Tuning a nanobody against a thioredoxin family protein

Our starting design is a nanobody that meets its target, a thioredoxin family protein from a Gemmatimonadota bacterium, mainly through its CDR3 loop.

Target: MKSCSVELVYFSGCPNAGLARDNIRAALLEVGRDDRWVEWDQEEAATPARYKPFSSPTVLVNGQDVQDVMGSPGTGMGRSCRAGDTPSVHQIVKAIRGNG

Starting nanobody: QVQLQESGGGLVQAGGSLTLSCAVSGLTSSNNPTGWFRQAPGKEREFVAAIIGPGDITYYTDSVKGRFTISRDNAKNTVFLQMNSLKPEDTAVYYCAADILGDVISVPRESFYKYWGQGTQVTVSS

This is the structural model for those sequences.
Amino acid sequence: MKSCSVELVYFSGCPNAGLARDNIRAALLEVGRDDRWVEWDQEEAATPARYKPFSSPTVLVNGQDVQDVMGSPGTGMGRSCRAGDTPSVHQIVKAIRGNG
Amino acid sequence: QVQLQESGGGLVQAGGSLTLSCAVSGLTSSNNPTGWFRQAPGKEREFVAAIIGPGDITYYTDSVKGRFTISRDNAKNTVFLQMNSLKPEDTAVYYCAADILGDVISVPRESFYKYWGQGTQVTVSS
């Protein structure tokens, strides 16, 4: 039984978090899973530091950013919130199926 | 009807180990998110660790990662927190918390968890 974690990282006030949630839900339905996902608000003090450098919204599958082919999560630089950077259903499905 | 009961707290020397247990009754699913929080004197209660089913996926606050391990025995409806390499700053009342939720889990947020135990004291001496 393969565990597959899905995490949404966002900051309050980013209008694209809702689209990311919709895309996660659609991706899970497409792969036939009813797994839950975890959300991290980057402005919440209790959120572990490793989530704070990510752009908003970021979707991680098994800890890997679904949009990051060569790099790792951010380097502590400032966050951005751009509609064009929202992870797509296709990217999330690919990550879930490939674990990657 | 839902009850959480912590056990295993006590006094331990720095560098030592301790295992906390949380017995969960009144919930029907081993998949319910279950976590540990702690409150040191004069501080706000803070997230420590959580275990999310299915798959027993775990999350930790930075200060305990690598030293603490959360686990679950589904047959006994019990969640454990194994605490190794304990430091005086780990001294706190430790609370077990759980909830019944659908799609979204906000792991470190205290208000996400509906059910709470009464707490167990952990004291780490230098």

Residues are numbered sequentially along each chain, without an antibody numbering scheme. In CDR3, D103 and I105 make backbone hydrogen bonds to the target's W37 and the strand that follows it, while V107 and P108 rest against target W40. R109 forms salt bridges with target D41 and E44. From CDR2, I57 touches target S5, and Y59 lies against target E7, V38 and W40.

All the structures and binding changes here come from computation, with nothing measured. Each mutant is built on the current lead, the best design so far, and compared with it.

What happens with L101->S and P108->R in CDR3? Prediction: the mutant comes out behind, and the model cannot place it reliably. L101 only grazes target R36 in the lead, whereas P108 sits against target W40 and A46. A long, charged arginine may fit that spot poorly, but either swap could be responsible.

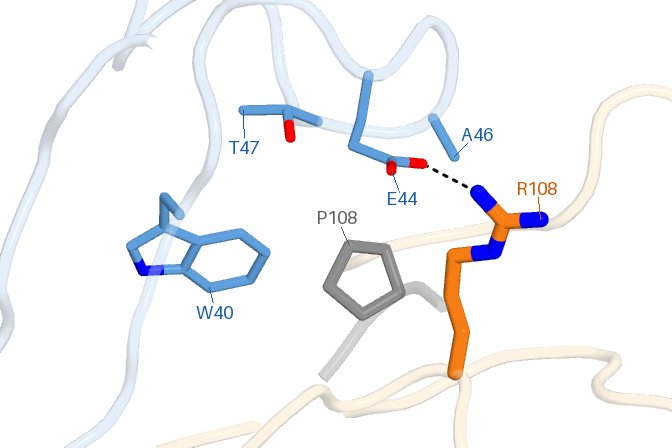
P108->R near target W40, E44, A46 and T47, with the old side chain gray, the new one orange and target residues blue. Only one of the repeated predictions is pictured each time, with dashes for its possible hydrogen bonds; the description keeps to bonds found in a majority of the models.

How about D103->T with P108->S? Prediction: affinity rises. T103 gives up the aspartate's salt bridge to target R25 but keeps its hold on W37, and it now touches target D35 and hydrogen-bonds to its backbone. A neutral side chain may be more comfortable beside that acid. S108 loses target W40 but keeps A46, and R109 gains a hydrogen bond to target Y10. The pair shares the credit, and this mutant becomes the current lead.

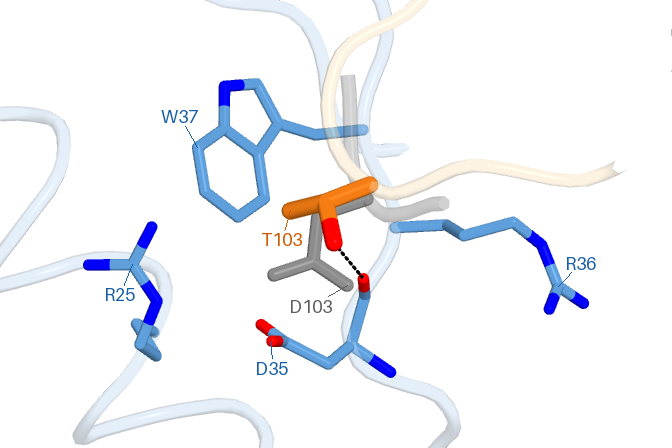
D103->T with target R25, D35, R36 and W37.

What do I57->N in CDR2 and V107->W in CDR3 do together? Prediction: affinity falls sharply, and no dependable pose emerges. Asparagine puts a polar group where I57 touches target S5. Tryptophan is far bulkier than the valine lying against target V38 and W40, so crowding is plausible, though not isolated here.

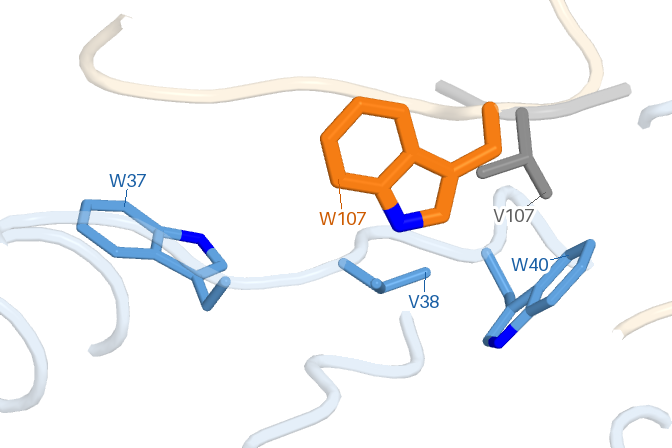
V107->W with target W37, V38 and W40.

And S108->D alone? Prediction: this one is inferior by the score. The aspartate trades serine's contact with target A46 for a contact with W40 and a hydrogen bond to T47. Its negative charge may be unwelcome in a loop that also holds the target's E44.

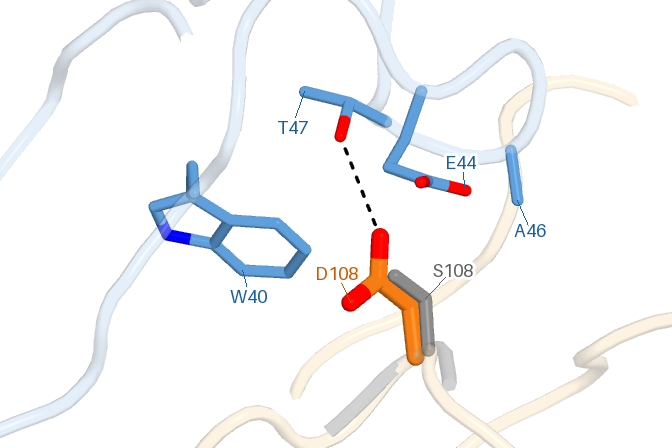
S108->D with target W40, E44, A46 and T47.

What does S106->H do in the middle of CDR3? Prediction: affinity increases. Serine hardly reaches target E39, but the histidine ring settles against it. That added contact, from a polar ring that suits an acidic neighbor, probably explains the gain. H106 joins the current lead.

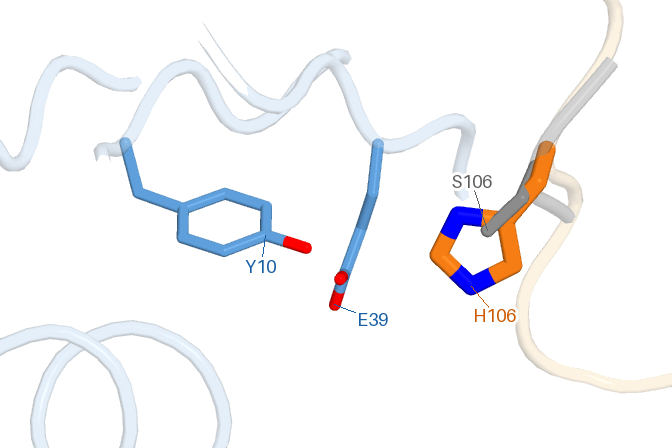
S106->H with target Y10 and E39.

How does Y59->K fare alongside L101->F? Prediction: the mutant comes out far behind, with no trustworthy placement. In the lead, Y59 lays its ring against target V38 and W40, a greasy patch that a flexible, charged lysine would probably cover badly. The larger ring at 101, near target R36, could also contribute.

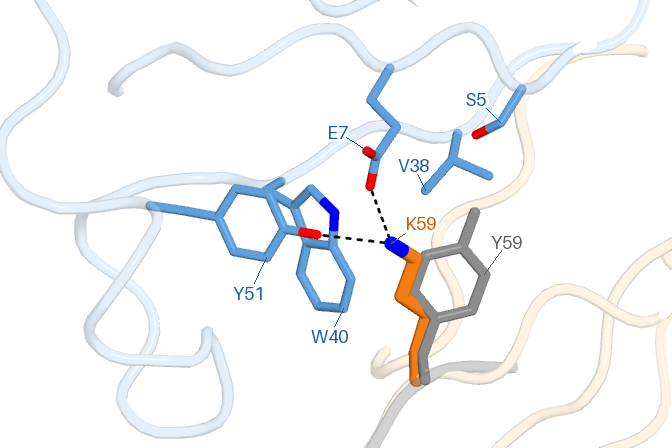
Y59->K with target S5, E7, V38, W40 and Y51.

What about Y59->F, L101->D, I105->F and S108->K all at once? Prediction: affinity drops steeply, and the model finds no convincing complex. The swaps remove the hydroxyl at 59, add charges at 101 and 108, and enlarge I105, which sits against target R36 and V38 at the center of the backbone pairing. We cannot tell which matters most.

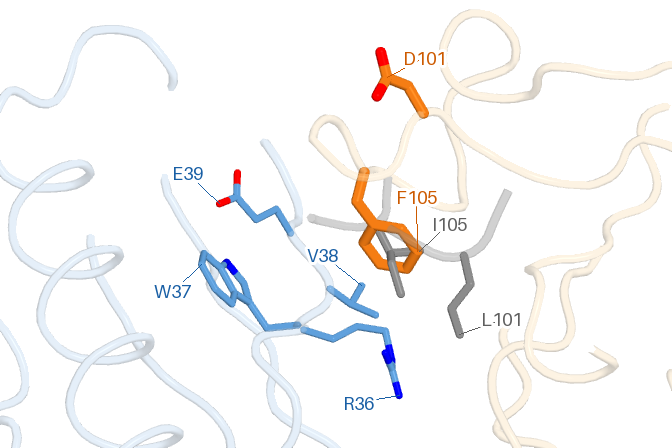
I105->F and L101->D laid onto the earlier design's pose, with target R36, W37, V38 and E39.

What comes of L101->G with H106->I? Prediction: affinity is about level, so the lead stays. Glycine loses leucine's faint contact with target R36, and isoleucine only brushes target E39. The contacts don't explain why loosening both costs so little, though the two effects might offset each other.

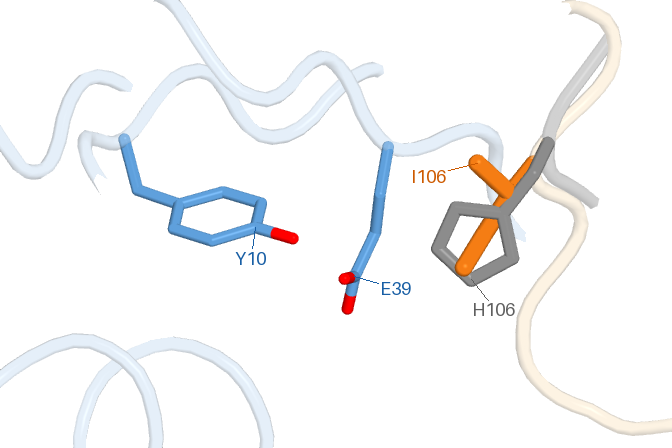
H106->I with target Y10 and E39.

And Y59->H with L101->I? Prediction: affinity decreases. I101 makes firmer contact with target R36 than leucine does, but the smaller, more polar H59 keeps only target W40 and loses V38. Thinner coverage of that hydrophobic patch is a possible cause.

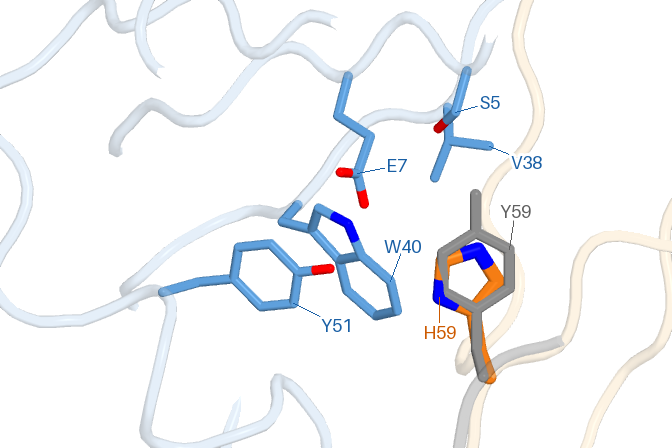
Y59->H with target S5, E7, V38, W40 and Y51.

How do L101->D and V107->P work out? Prediction: the mutant is superior by the score, and by a wide margin. D101 makes no lasting contact with the target, and P107 touches the same target V38 and W40 as valine, so the contacts don't account for the gain. Proline restricts the backbone and may hold CDR3 in its bound shape, but the aspartate could matter too. Both go into the current lead.

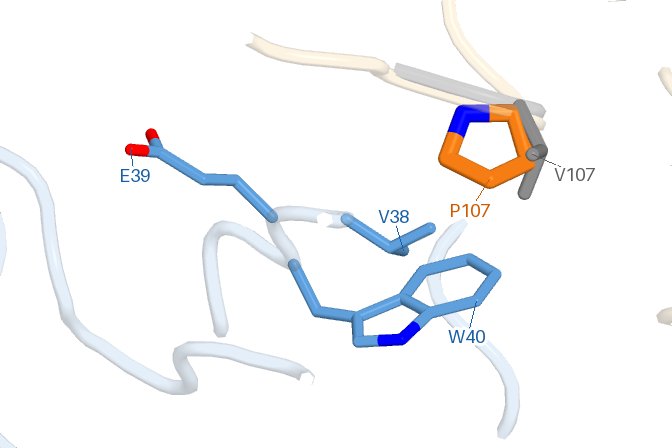
V107->P with target V38, E39 and W40.

What follows from H106->Y and P107->A? Prediction: affinity falls. Tyrosine stays against target E39 and adds a hydrogen bond to it, while alanine keeps target W40 but no longer reaches V38. Losing proline's contact and stiffness may outweigh the new bond.

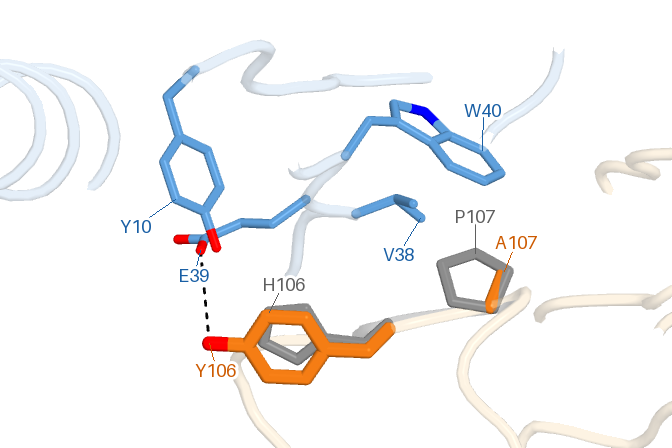
H106->Y and P107->A with target Y10, V38, E39 and W40.

What does S108->W do on its own? Prediction: it comes out a long way behind. Serine touches just target A46, while tryptophan spreads across W40, E44 and A46. More contact does not help here, perhaps because fitting the large ring strains the neighboring interface.

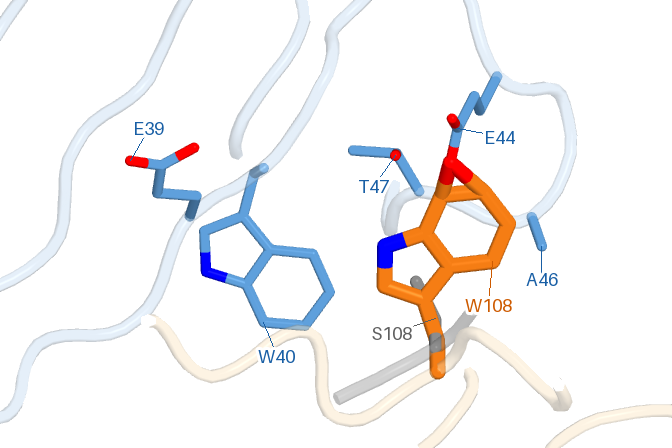
S108->W with target E39, W40, E44, A46 and T47.

How about H106->N with S108->A? Prediction: affinity decreases markedly. Asparagine scarcely meets target E39, and alanine keeps the contact with target A46 but lacks serine's hydroxyl. The earlier isoleucine mutant also loosened the E39 contact without a net penalty, so the contacts alone don't explain a fall this large.

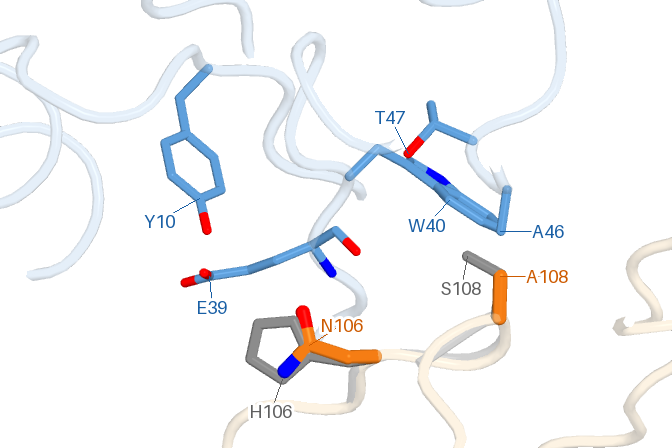
H106->N and S108->A with target Y10, E39, W40, A46 and T47.

What happens with N31->D and T34->M in CDR1, P54->G in CDR2 and G102->S in CDR3? Prediction: the mutant comes out ahead. D31 keeps the backbone hydrogen bond to target R36 and adds a salt bridge, while S102 loses glycine's backbone bond to that arginine. G54 drops proline's light touch on target S3 and D34, and the nanobody's D56 gains a hydrogen bond to S3. The nanobody's position 34 has no steady contact either way. No single swap can claim the gain, and all four pass into the current lead.

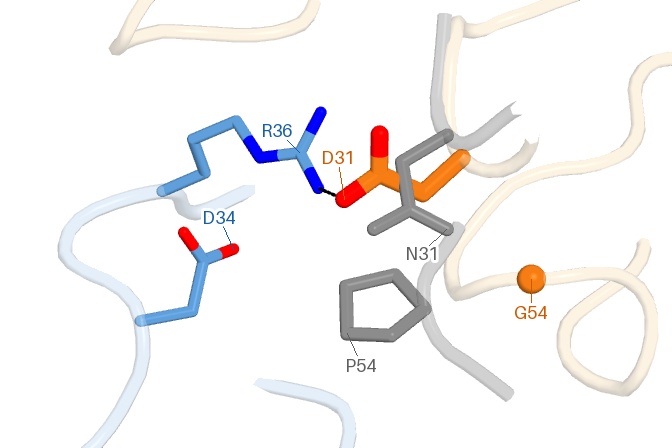
N31->D and P54->G with target D34 and R36.

And D31->T by itself? Prediction: affinity is essentially unchanged, and the lead keeps D31. Threonine retains the backbone bond to target R36 and replaces the salt bridge with a hydrogen bond. A neutral polar partner seems to serve that arginine about as well as an acid.

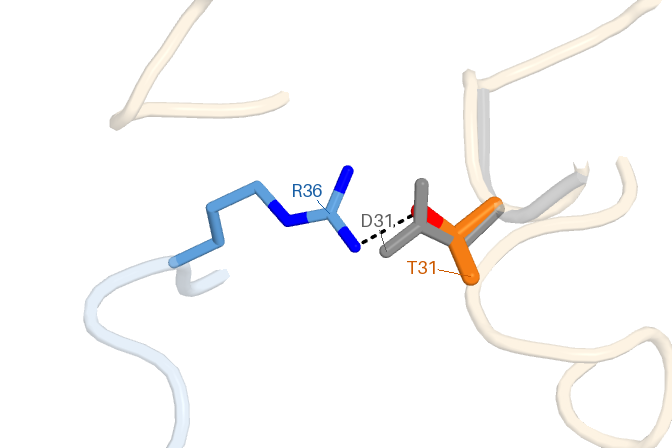
D31->T with target R36.

What does I105->R do? Prediction: the mutant is inferior by the score. The backbone bonds to target W37 and E39 survive, and the arginine touches R36 and W37 as well as V38. But it brings a positive charge close to target R36, and the nanobody's D31 loses its backbone bond to that residue. Repulsion is the likely cost.

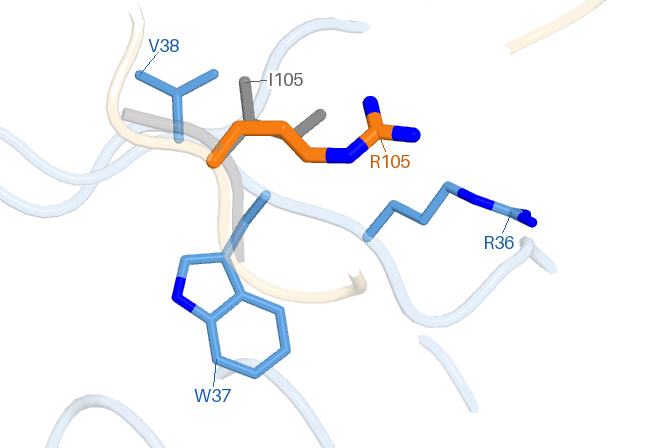
I105->R with target R36, W37 and V38.

How do H106->R and P107->V fare? Prediction: affinity goes down. R106 forms a salt bridge with target E39 and a hydrogen bond to Y10, but also approaches the positive target R21. V107 holds target W40 and loses V38. Elsewhere, the nanobody's D62, I105 and R109 gain contacts with target P48, W37 and D41, respectively. Charge repulsion or the loss of proline may outweigh those gains.

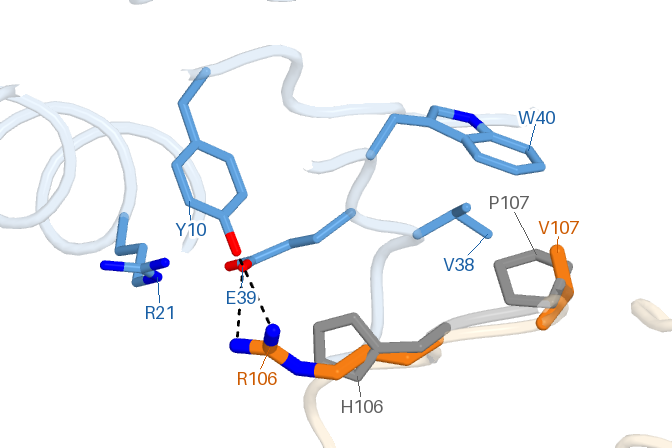
H106->R and P107->V with target Y10, R21, V38, E39 and W40.

The best design overall carries N31->D, T34->M, P54->G, L101->D, G102->S, D103->T, S106->H, V107->P and P108->S. It comes out far ahead of the start in the prediction, with a confidently modelled interface.

Final nanobody: QVQLQESGGGLVQAGGSLTLSCAVSGLTSSDNPMGWFRQAPGKEREFVAAIIGGGDITYYTDSVKGRFTISRDNAKNTVFLQMNSLKPEDTAVYYCAADIDSTVIHPSRESFYKYWGQGTQVTVSS

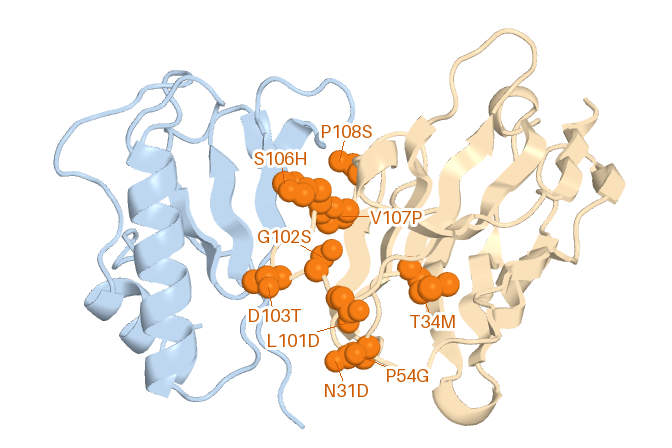
The whole final complex, with the target pale blue, the nanobody pale orange and side chains that differ from the start as orange spheres.

So what does this target want? The predictions favor a CDR3 that pairs its backbone with target W37 and E39, through T103 and I105, with V104 alongside. They favor hydrophobic cover for target V38 and W40 from Y59, I105 and P107, although the tyrosine and proline are only ever changed in company with other swaps. Around that core, they favor histidine over serine at 106 against target E39, a small serine at 108 by target A46, and aspartate or threonine at 31 for target R36. I57 on target S3 and S5, and R109 on target E44, complete the grip.

The predictions argue against a positive charge at 105, bulk or a negative charge at 108, and combinations that give up contact with target V38. Extra hydrogen bonds and salt bridges alone do not reliably raise predicted affinity on this surface.